Nanobody substitutions against a regulator of ribonuclease activity B domain-containing protein

The target is an alphaproteobacterial regulator of ribonuclease activity B domain-containing protein.
Target sequence: MFGLFKKKSASPKNDGVRKALAAHGDDGTLVRHVIHFAYPLDDRDPGDKDAARAIVNDEIEVTYTETDDSPGIVFEHYREVASGGFDDLTNRLEDRLATIGWDYDGWECAVATGVQE
Starting nanobody, the first template (both chains numbered sequentially): QVQLVESGGGPVEAGGSLRLSCAASGRIRKNYAFAWFRQAPGKEREFLSVLRWGSSEKSIADSVKGRFTMSRDPAKITVYLQMNGLKPEDTAVYYCAAAFGFRMPYLVDSSFYNDWGQGTQVTVSS

Structure prediction before any mutation:
């Protein structure tokens, strides 16, 4: 019980998504489709997508959506979104992408309520 | 968190046009969805249109398709609802809303939106 209770630190934006999920009976703990978005800070510079992908690949295993018409990258996987581990991931993506002039824009997910028998 | 302020409502005669504006402030992410809803007296909020800030992705409700068009101006950080061919049944308070974390079809449901404007009244007379 300790430092843990406090570190809900988190991510107020991620908390907002989880609040909407909860209103629909989804506590965020089931595995669901999650899509992430990152863009270079300067829209006129297509940025180094290989460098951005290297950062992402170092953190998680994902599939990349084709973005030939866009300066950004879109990457997706399946996981839960409920917890500090997820918030740690999104915070680290934001921090690390910023080191190469990229913005971690955020994520979206499917609603998952499970099948009850 | 995004703050939203609607404007451009008012009285208009049937068949007329109005353009509503929703000025946004705060950090606007490309993945944010911005939507228009309306609420007539005694009715529930009705989804009208949504666009994603950073892309050309748009959706519009069948009930207003062909009459209403949503657009944005990145320089002014503003979204618009162009309303043509207005009818008395379009009389309502029109709301702008923003959401993060969801895509269609979830975005037709007002409960997925975290940030809301105060609304602007549109009154269409016959």
């Amino acid at each position: 019980m300790f430092g843990l209770f406090k570190k809900k630190s988190a991510s107020p934006k991620n908390d907002g998504v989880r609040k909407a999920l909860a209103a629909h009976g989804d506590d965020g703990t089931l595995v669901r489709h999650v899509i992430h978005f990152a863009y270079p800070l300067d829209d006129r510079d297509p940025g180094d997508k290989d460098a951005a992908r290297a950062i992402v690949n170092d953190e998680i295993e994902v599939t990349y959506t084709e973005t030939d018409d866009s300066p950004g990258i879109v990457f997706e996987h399946y996981r839960e979104v409920a917890s500090g581990g997820f918030d740690d991931l999104t915070n680290r993506l934001e921090d690390r992408l910023a080191t190469i002039g990229w913005d971690y824009d955020g994520w979206e997910c499917a609603v998952a309520t499970g099948v009850q028998e | 968190q995004v703050q939203l302020v609607e404007s451009g409502g008012g009285p208009v005669e049937a068949g007329g046009s109005l353009r509503l504006s929703c000025a946004a402030s705060g950090r606007i992410r490309k993945n944010y969805a911005f939507a228009w809803f309306r609420q007539a007296p005694g009715k529930e909020r009705e989804f009208l249109s949504v666009l994603r800030w950073g892309s050309s992705e748009k959706s519009i409700a069948d009930s207003v398709k062909g009459r209403f068009t949503m657009s944005r101006d990145p320089a002014k950080i503003t979204v618009y609802l162009q309303m043509n061919g207005l009818k008395p049944e379009d009389t309502a308070v029109y709301y702008c809303a923003a959401a993060f974390g969801f895509r269609m079809p979830y975005l037709v449901d007002s409960s997925f939106y975290n940030d809301w404007g105060q609304g602007t009244q549109v009154t269409v007379s016959s």
The structures and the changes in binding are all computed by a model that scores predicted interfaces; none is measured.

1. Q: The variant carries R27G and G101K. In the template, Arg27 (CDR1) forms salt bridges with the target's Glu94 and Asp103, and Gly101 (CDR3) shares a backbone-to-backbone hydrogen bond with the target's Cys109. What happens to predicted binding? A: It is greatly reduced, and the template stays. The model places neither new residue with confidence. Glycine cannot replace arginine's positive charge beside two acids, which may contribute, but the two substitutions are not separated.

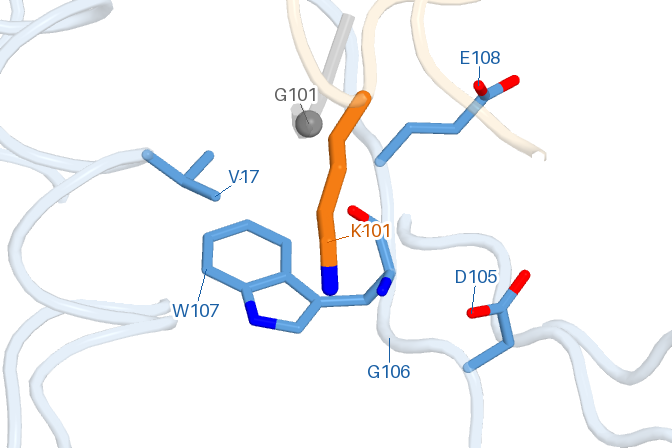
Close-up of G101K with the target's Val17, Asp105, Gly106, Trp107 and Glu108; the old side chain is gray, the new one orange and the target's residues blue. These views use one predicted model apiece and draw its polar contacts as dashes; the description keeps to bonds found in a majority of the models.

2. Q: Next come R29K and F102P. Arg29 (CDR1) sits near the like-charged Lys13 of the target, packs against Lys13 and Asp105, and its side chain hydrogen-bonds to the backbone of Tyr104 and Asp105. Phe102 (CDR3) packs against the target's Val17, Ala20 and Leu21. Is the pair superior or inferior by the score? A: Plainly inferior, so the template is kept. Lys29 gains a salt bridge with the target's Asp103 but keeps only the backbone bond to Tyr104. Pro102 has just slight contact with Val17 and Cys109. The smaller proline probably fills the greasy patch less well.

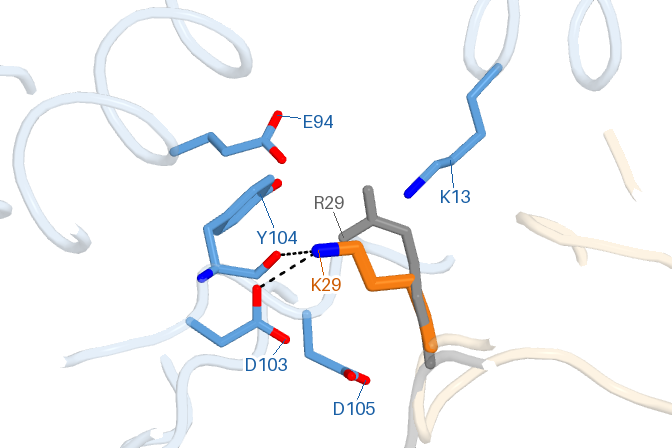
Close-up of R29K with the target's Lys13, Glu94, Asp103, Tyr104 and Asp105.

3. Q: This variant combines Y106L and D109Y, both in CDR3. Tyr106 packs against the target's Ala110 and Val111, and its side chain hydrogen-bonds to the backbone of Val111. Asp109 only grazes the target's His24. How does the variant fare? A: It brings a large predicted loss, and the template does not change. Neither new side chain has a reliable modelled position. Leucine cannot make tyrosine's side-chain hydrogen bond, a possible factor, though D109Y may matter too.

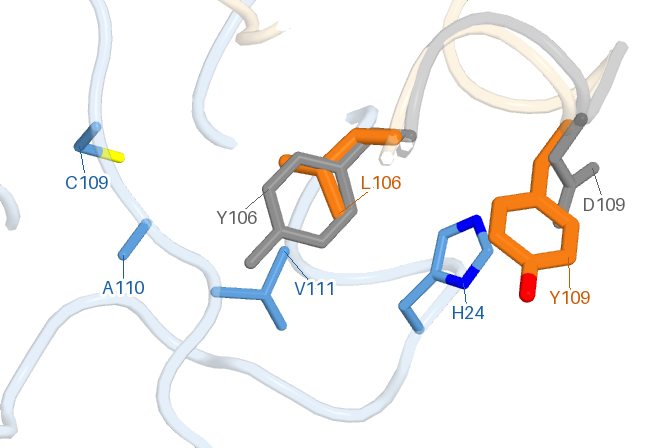
Close-up of Y106L and D109Y with the target's His24, Cys109, Ala110 and Val111.

4. Q: F100L and S111Y are tried together in CDR3. Phe100 packs against the target's Lys13, Val17, Gly106 and Trp107, while Ser111 hydrogen-bonds to the target's His24. Do they strengthen or weaken binding? A: The pair is predicted to weaken binding severely; the template stands. The new contacts are too uncertain to read. Tyrosine is much larger than serine, so crowding near His24 is possible, but the model does not show it.

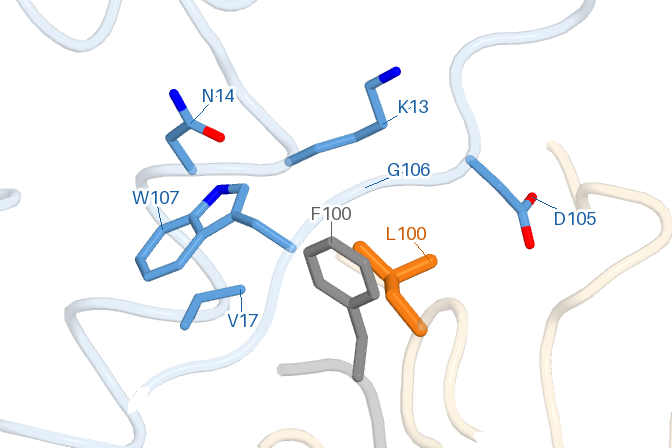
Close-up of F100L with the target's Lys13, Asn14, Val17, Asp105, Gly106 and Trp107.

5. Q: F100L returns, now with F102Y. The template's Phe100 touches the target's Lys13, Val17, Gly106 and Trp107; its Phe102 lies against Val17, Ala20 and Leu21. What does the model predict? A: Another large loss, leaving the template as it was. Again no dependable contacts can be given for either new residue. Tyrosine brings a polar hydroxyl to a mostly hydrophobic patch, which may be unfavorable, but F100L could equally be responsible.

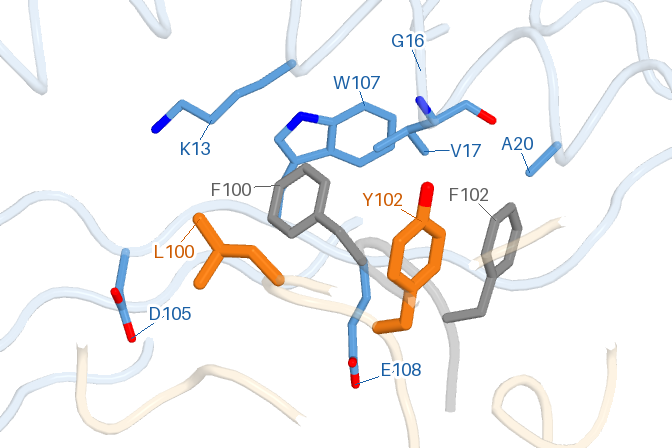
Close-up of F102Y and F100L with the target's Lys13, Gly16, Val17, Ala20, Asp105, Trp107 and Glu108.

6. Q: The substitutions are R29Y and N114Q. Arg29 packs against the target's Lys13 and Asp105 and hydrogen-bonds to the backbone of Tyr104 and Asp105, despite its like charge near Lys13. Asn114 (CDR3) makes slight contact with the target's Gly16. Does the score rise or fall? A: Predicted binding is improved, and this variant becomes the template. Tyr29 still packs against Lys13 and Asp105 but gives up the hydrogen bonds; Gln114 now packs against Gly16. Removing a positive charge from beside Lys13 may help, as may glutamine's extra length.

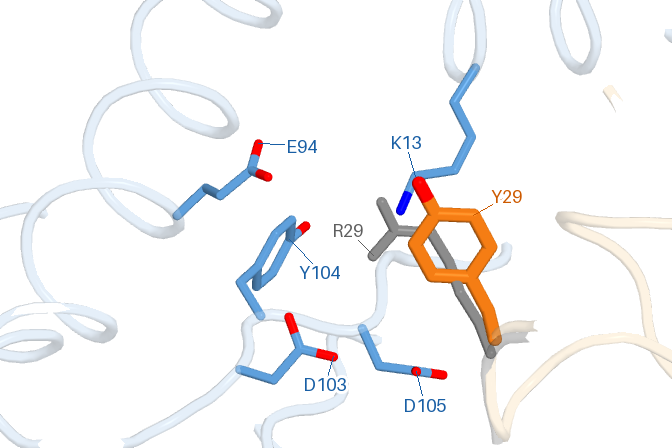
Close-up of R29Y with the target's Lys13, Glu94, Asp103, Tyr104 and Asp105.

7. Q: R103Q and F112L, both in CDR3, are made on the new template. Arg103 packs against the target's Glu108 and forms a salt bridge with it; Phe112 packs against the target's His24 and Val111. Is this better? A: No, it is far inferior by the score, and the template remains. Gln103 hydrogen-bonds to the target's His33 and packs against Glu108, Cys109 and Ala110. Leu112 keeps His24 but loses Val111, and the binder's Ser111 loses its hydrogen bond to His24. The smaller, non-aromatic leucine may cover this patch less well, though R103Q also removes a charge pairing.

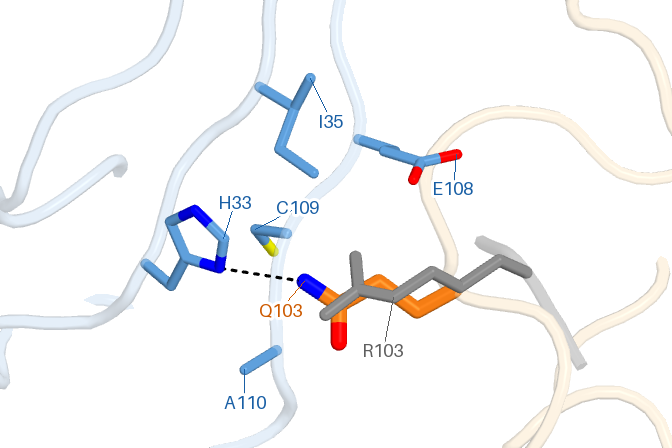
Close-up of R103Q with the target's His33, Ile35, Glu108, Cys109 and Ala110.

8. Q: Now Y32E in CDR1 joins F100V in CDR3. Tyr32 has no steady contact with the target, and Phe100 packs against the target's Lys13, Val17, Gly106 and Trp107. Which way does the prediction go? A: Toward a gain, and the variant is the new template. Yet Glu32 also lacks a steady contact, Val100 keeps only Lys13, and the binder's Arg103 no longer packs against Glu108. The contacts do not explain the improvement.

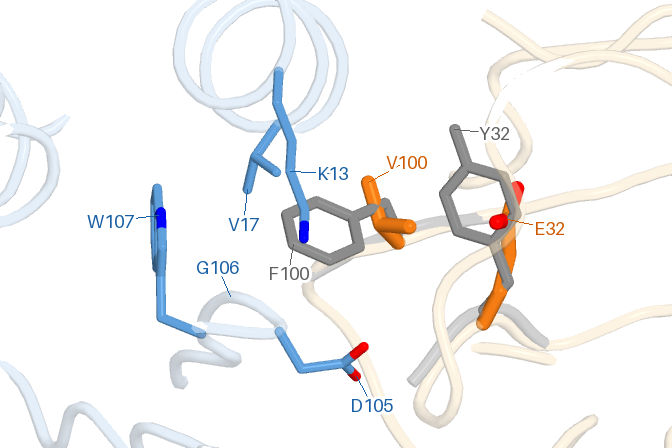
Close-up of F100V and Y32E with the target's Lys13, Val17, Asp105, Gly106 and Trp107.

9. Q: V100F puts back the earlier phenylalanine, alongside Q114F. In the template, Val100 packs against the target's Lys13 and Gln114 against its Gly16. Does more aromatic surface help? A: The variant is predicted to impair binding badly, so the template holds. Phe100 regains Val17, Gly106 and Trp107 while keeping Lys13, and Phe114 still packs against Gly16. The binder's Arg27 and Glu32 even gain salt bridges with the target's Glu94 and Lys13. These added contacts leave the loss unexplained.

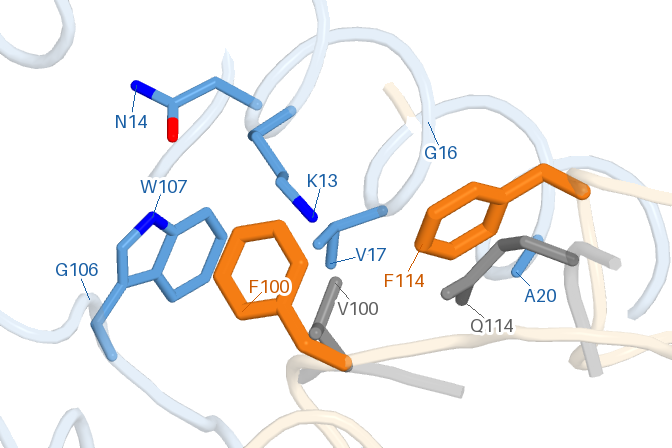
Close-up of V100F and Q114F with the target's Lys13, Asn14, Gly16, Val17, Ala20, Gly106 and Trp107.

10. Q: F102P and F112L are combined. Phe102 packs against the target's Val17, Ala20 and Leu21, and Phe112 against its His24 and Val111. What is the effect? A: A large predicted loss; the template is unchanged. Pro102 has only faint contact with Val17, Leu21 and Cys109, while Leu112 packs against Leu21 and His24. The binder's Arg103 gains contacts with the target's His33, but Ser111 loses its contacts with His24. Two smaller side chains likely leave less hydrophobic cover.

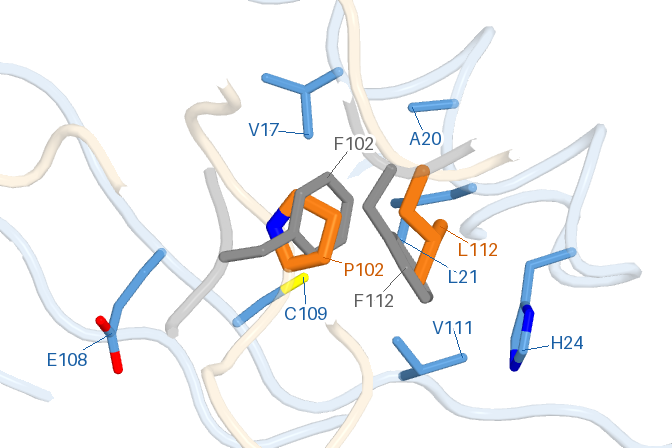
Close-up of F102P and F112L with the target's Val17, Ala20, Leu21, His24, Glu108, Cys109 and Val111.

11. Q: Y29S is paired with Y106H. Tyr29 packs against the target's Lys13 and Asp105. Tyr106 packs against Ala110 and Val111 and hydrogen-bonds through its side chain to the backbone of Val111. Can the smaller residues serve? A: Predicted binding is plainly reduced, and the template stays in place. His106 keeps all of tyrosine's listed contacts, whereas Ser29 only brushes Lys13 and Asp105. Serine's small size may therefore be part of the problem, although the binder's Asn31 gains a hydrogen bond to Asp105.

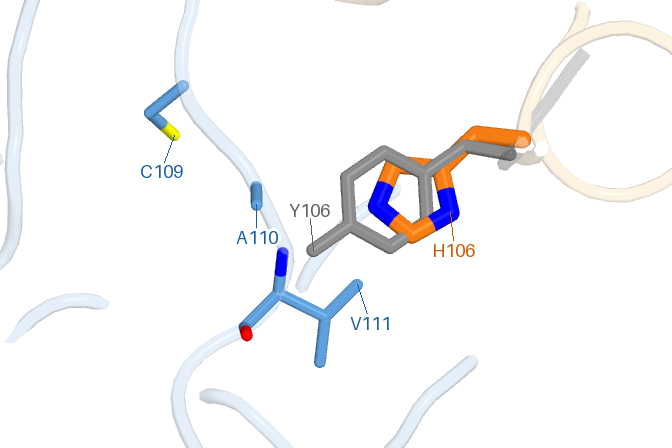
Close-up of Y106H with the target's Cys109, Ala110 and Val111.

12. Q: Y29P is tested with V100F. Tyr29 packs against the target's Lys13 and Asp105; Val100 packs against Lys13 alone. Is the variant an advance? A: It is inferior by the score, a plain loss, and is not carried forward. Pro29 has slight contact with Lys13 and Asp105, while Phe100 again reaches Lys13, Val17, Gly106 and Trp107. Weaker packing at position 29 may count against it, but V100F is not ruled out as a cause.

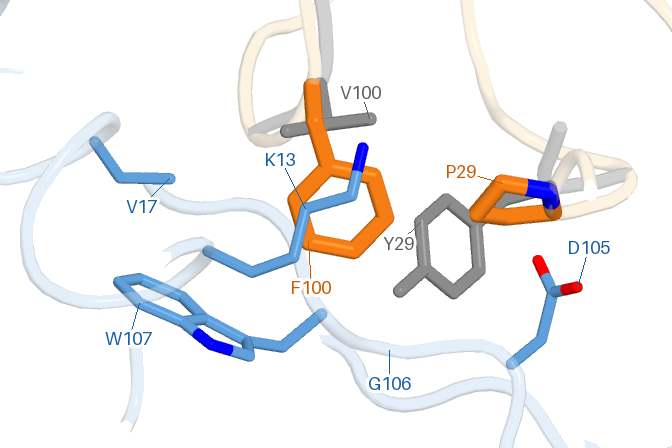
Close-up of V100F and Y29P with the target's Lys13, Val17, Asp105, Gly106 and Trp107.

13. Q: Two CDR1 substitutions, R27K and K30G, come together. Arg27 now has its salt bridge with the target's Asp103. Lys30 packs against the target's Tyr39, and its backbone hydrogen-bonds to Asp105. How much do these side chains matter? A: Together, a great deal: the predicted loss is large, and the template is retained. Lys27 only skims Glu94. Gly30 keeps the backbone hydrogen bond but, having no side chain, loses the packing on Tyr39, a likely contributor.

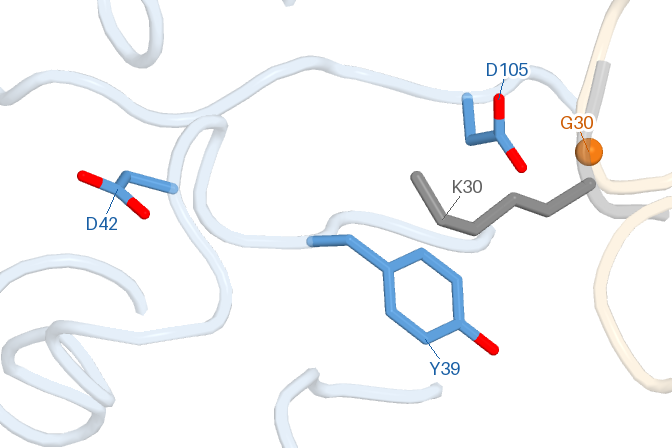
Close-up of K30G with the target's Tyr39, Asp42 and Asp105.

14. Q: The variant has R27A and F112D. Arg27 forms a salt bridge with the target's Asp103, and Phe112 packs against His24 and Val111. What does the model make of it? A: Predicted binding is much reduced, and the template persists. Neither replacement is positioned confidently. Alanine removes a useful charge and aspartate replaces an aromatic ring with a small charged group; either could hurt.

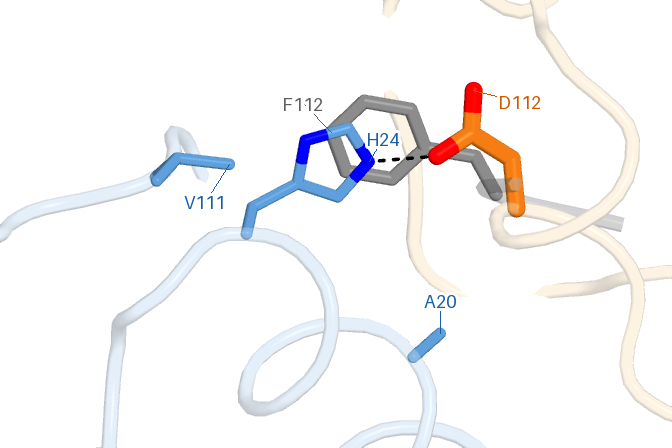
Close-up of F112D with the target's Ala20, His24 and Val111.

15. Q: Y29N and D109T are introduced. Tyr29 packs against the target's Lys13 and Asp105, while Asp109 has slight contact with His24. Is the score higher or lower? A: Higher: the variant is predicted to strengthen binding and becomes the template. Asn29 packs against Asp105 and its side chain hydrogen-bonds to that residue's backbone. Thr109 still only grazes His24. The binder's Arg27 now packs against Lys13, makes a backbone hydrogen bond to it, and pairs with Glu94 instead of Asp103. Asparagine's polar side chain plausibly suits this spot, though D109T may share the credit.

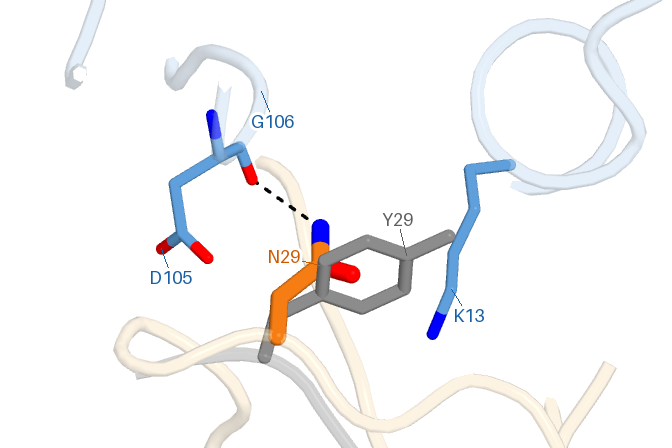
Close-up of Y29N with the target's Lys13, Asp105 and Gly106.

16. Q: F112T and Q114D are made in CDR3. Phe112 packs against the target's His24 and Val111, and Gln114 against its Gly16. Do they hold the interface? A: They are predicted to weaken binding greatly, and the template is kept. The model gives no trustworthy contacts for either. Threonine is smaller than phenylalanine and lacks its ring, a possible reason, but Q114D also adds a charge.

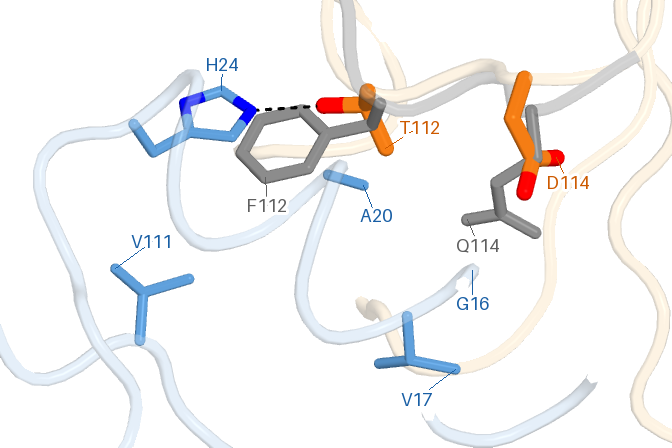
Close-up of F112T and Q114D with the target's Gly16, Val17, Ala20, His24 and Val111.

17. Q: T109I is joined by F112G. Thr109 makes slight contact with the target's His24, and Phe112 packs against His24 and Val111. What follows? A: A large predicted loss, so the template is again unchanged. Both new residues are placed without confidence. Glycine has no side chain to replace phenylalanine's packing, which probably matters, though T109I is not tested alone.

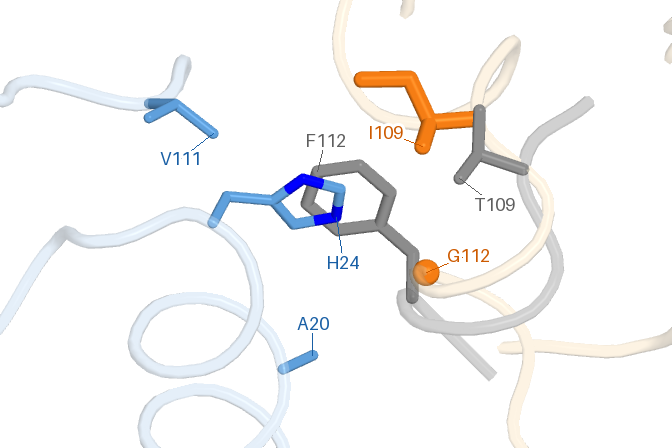
Close-up of F112G and T109I with the target's Ala20, His24 and Val111.

The best design overall is the variant from paragraph 15, with R29N, Y32E, F100V, D109T and N114Q relative to the start. It is predicted to bind far better than the starting nanobody.
Final sequence: QVQLVESGGGPVEAGGSLRLSCAASGRINKNEAFAWFRQAPGKEREFLSVLRWGSSEKSIADSVKGRFTMSRDPAKITVYLQMNGLKPEDTAVYYCAAAVGFRMPYLVTSSFYQDWGQGTQVTVSS

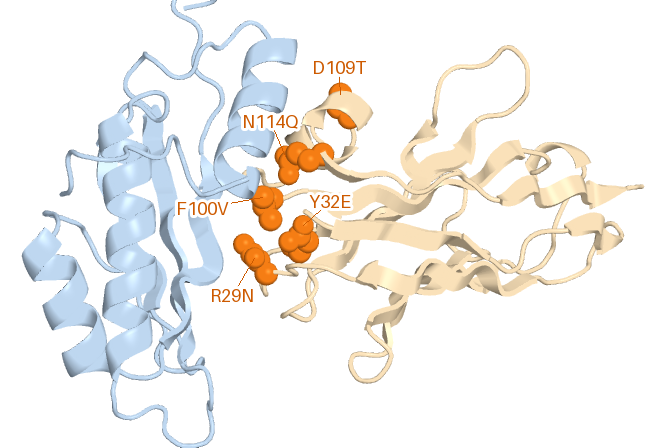
The whole final complex, with the target pale blue, the binder pale orange and the side chains that differ from the start as orange spheres.

What does this target want from a binder? The predictions favor aromatic, hydrophobic side chains at CDR3 positions 102 and 112, where phenylalanines cover the target's Val17, Ala20 and Leu21, and its His24 and Val111. Every replacement tried at either position scores worse, though always beside another substitution. Tyr106 suits Ala110 and Val111; histidine keeps its contacts, but no replacement there wins. Arg27 is best kept near the acidic Glu94 and Asp103, and Lys30 against Tyr39. Gly101 is best left small, and Ser111 beside His24.

At position 29, near Lys13 and Asp105, tyrosine and then asparagine accompany gains, while lysine, serine and proline accompany losses. Position 100 warns against counting contacts: valine touches less than phenylalanine yet appears in the better designs. Glu32 ends up in a salt bridge with Lys13, and Gln114 packs against Gly16, where phenylalanine and aspartate accompany losses. The predictions therefore advise against shrinking the aromatic anchors or removing the positive charge at Arg27. Because substitutions come in pairs, these preferences are leads to test singly.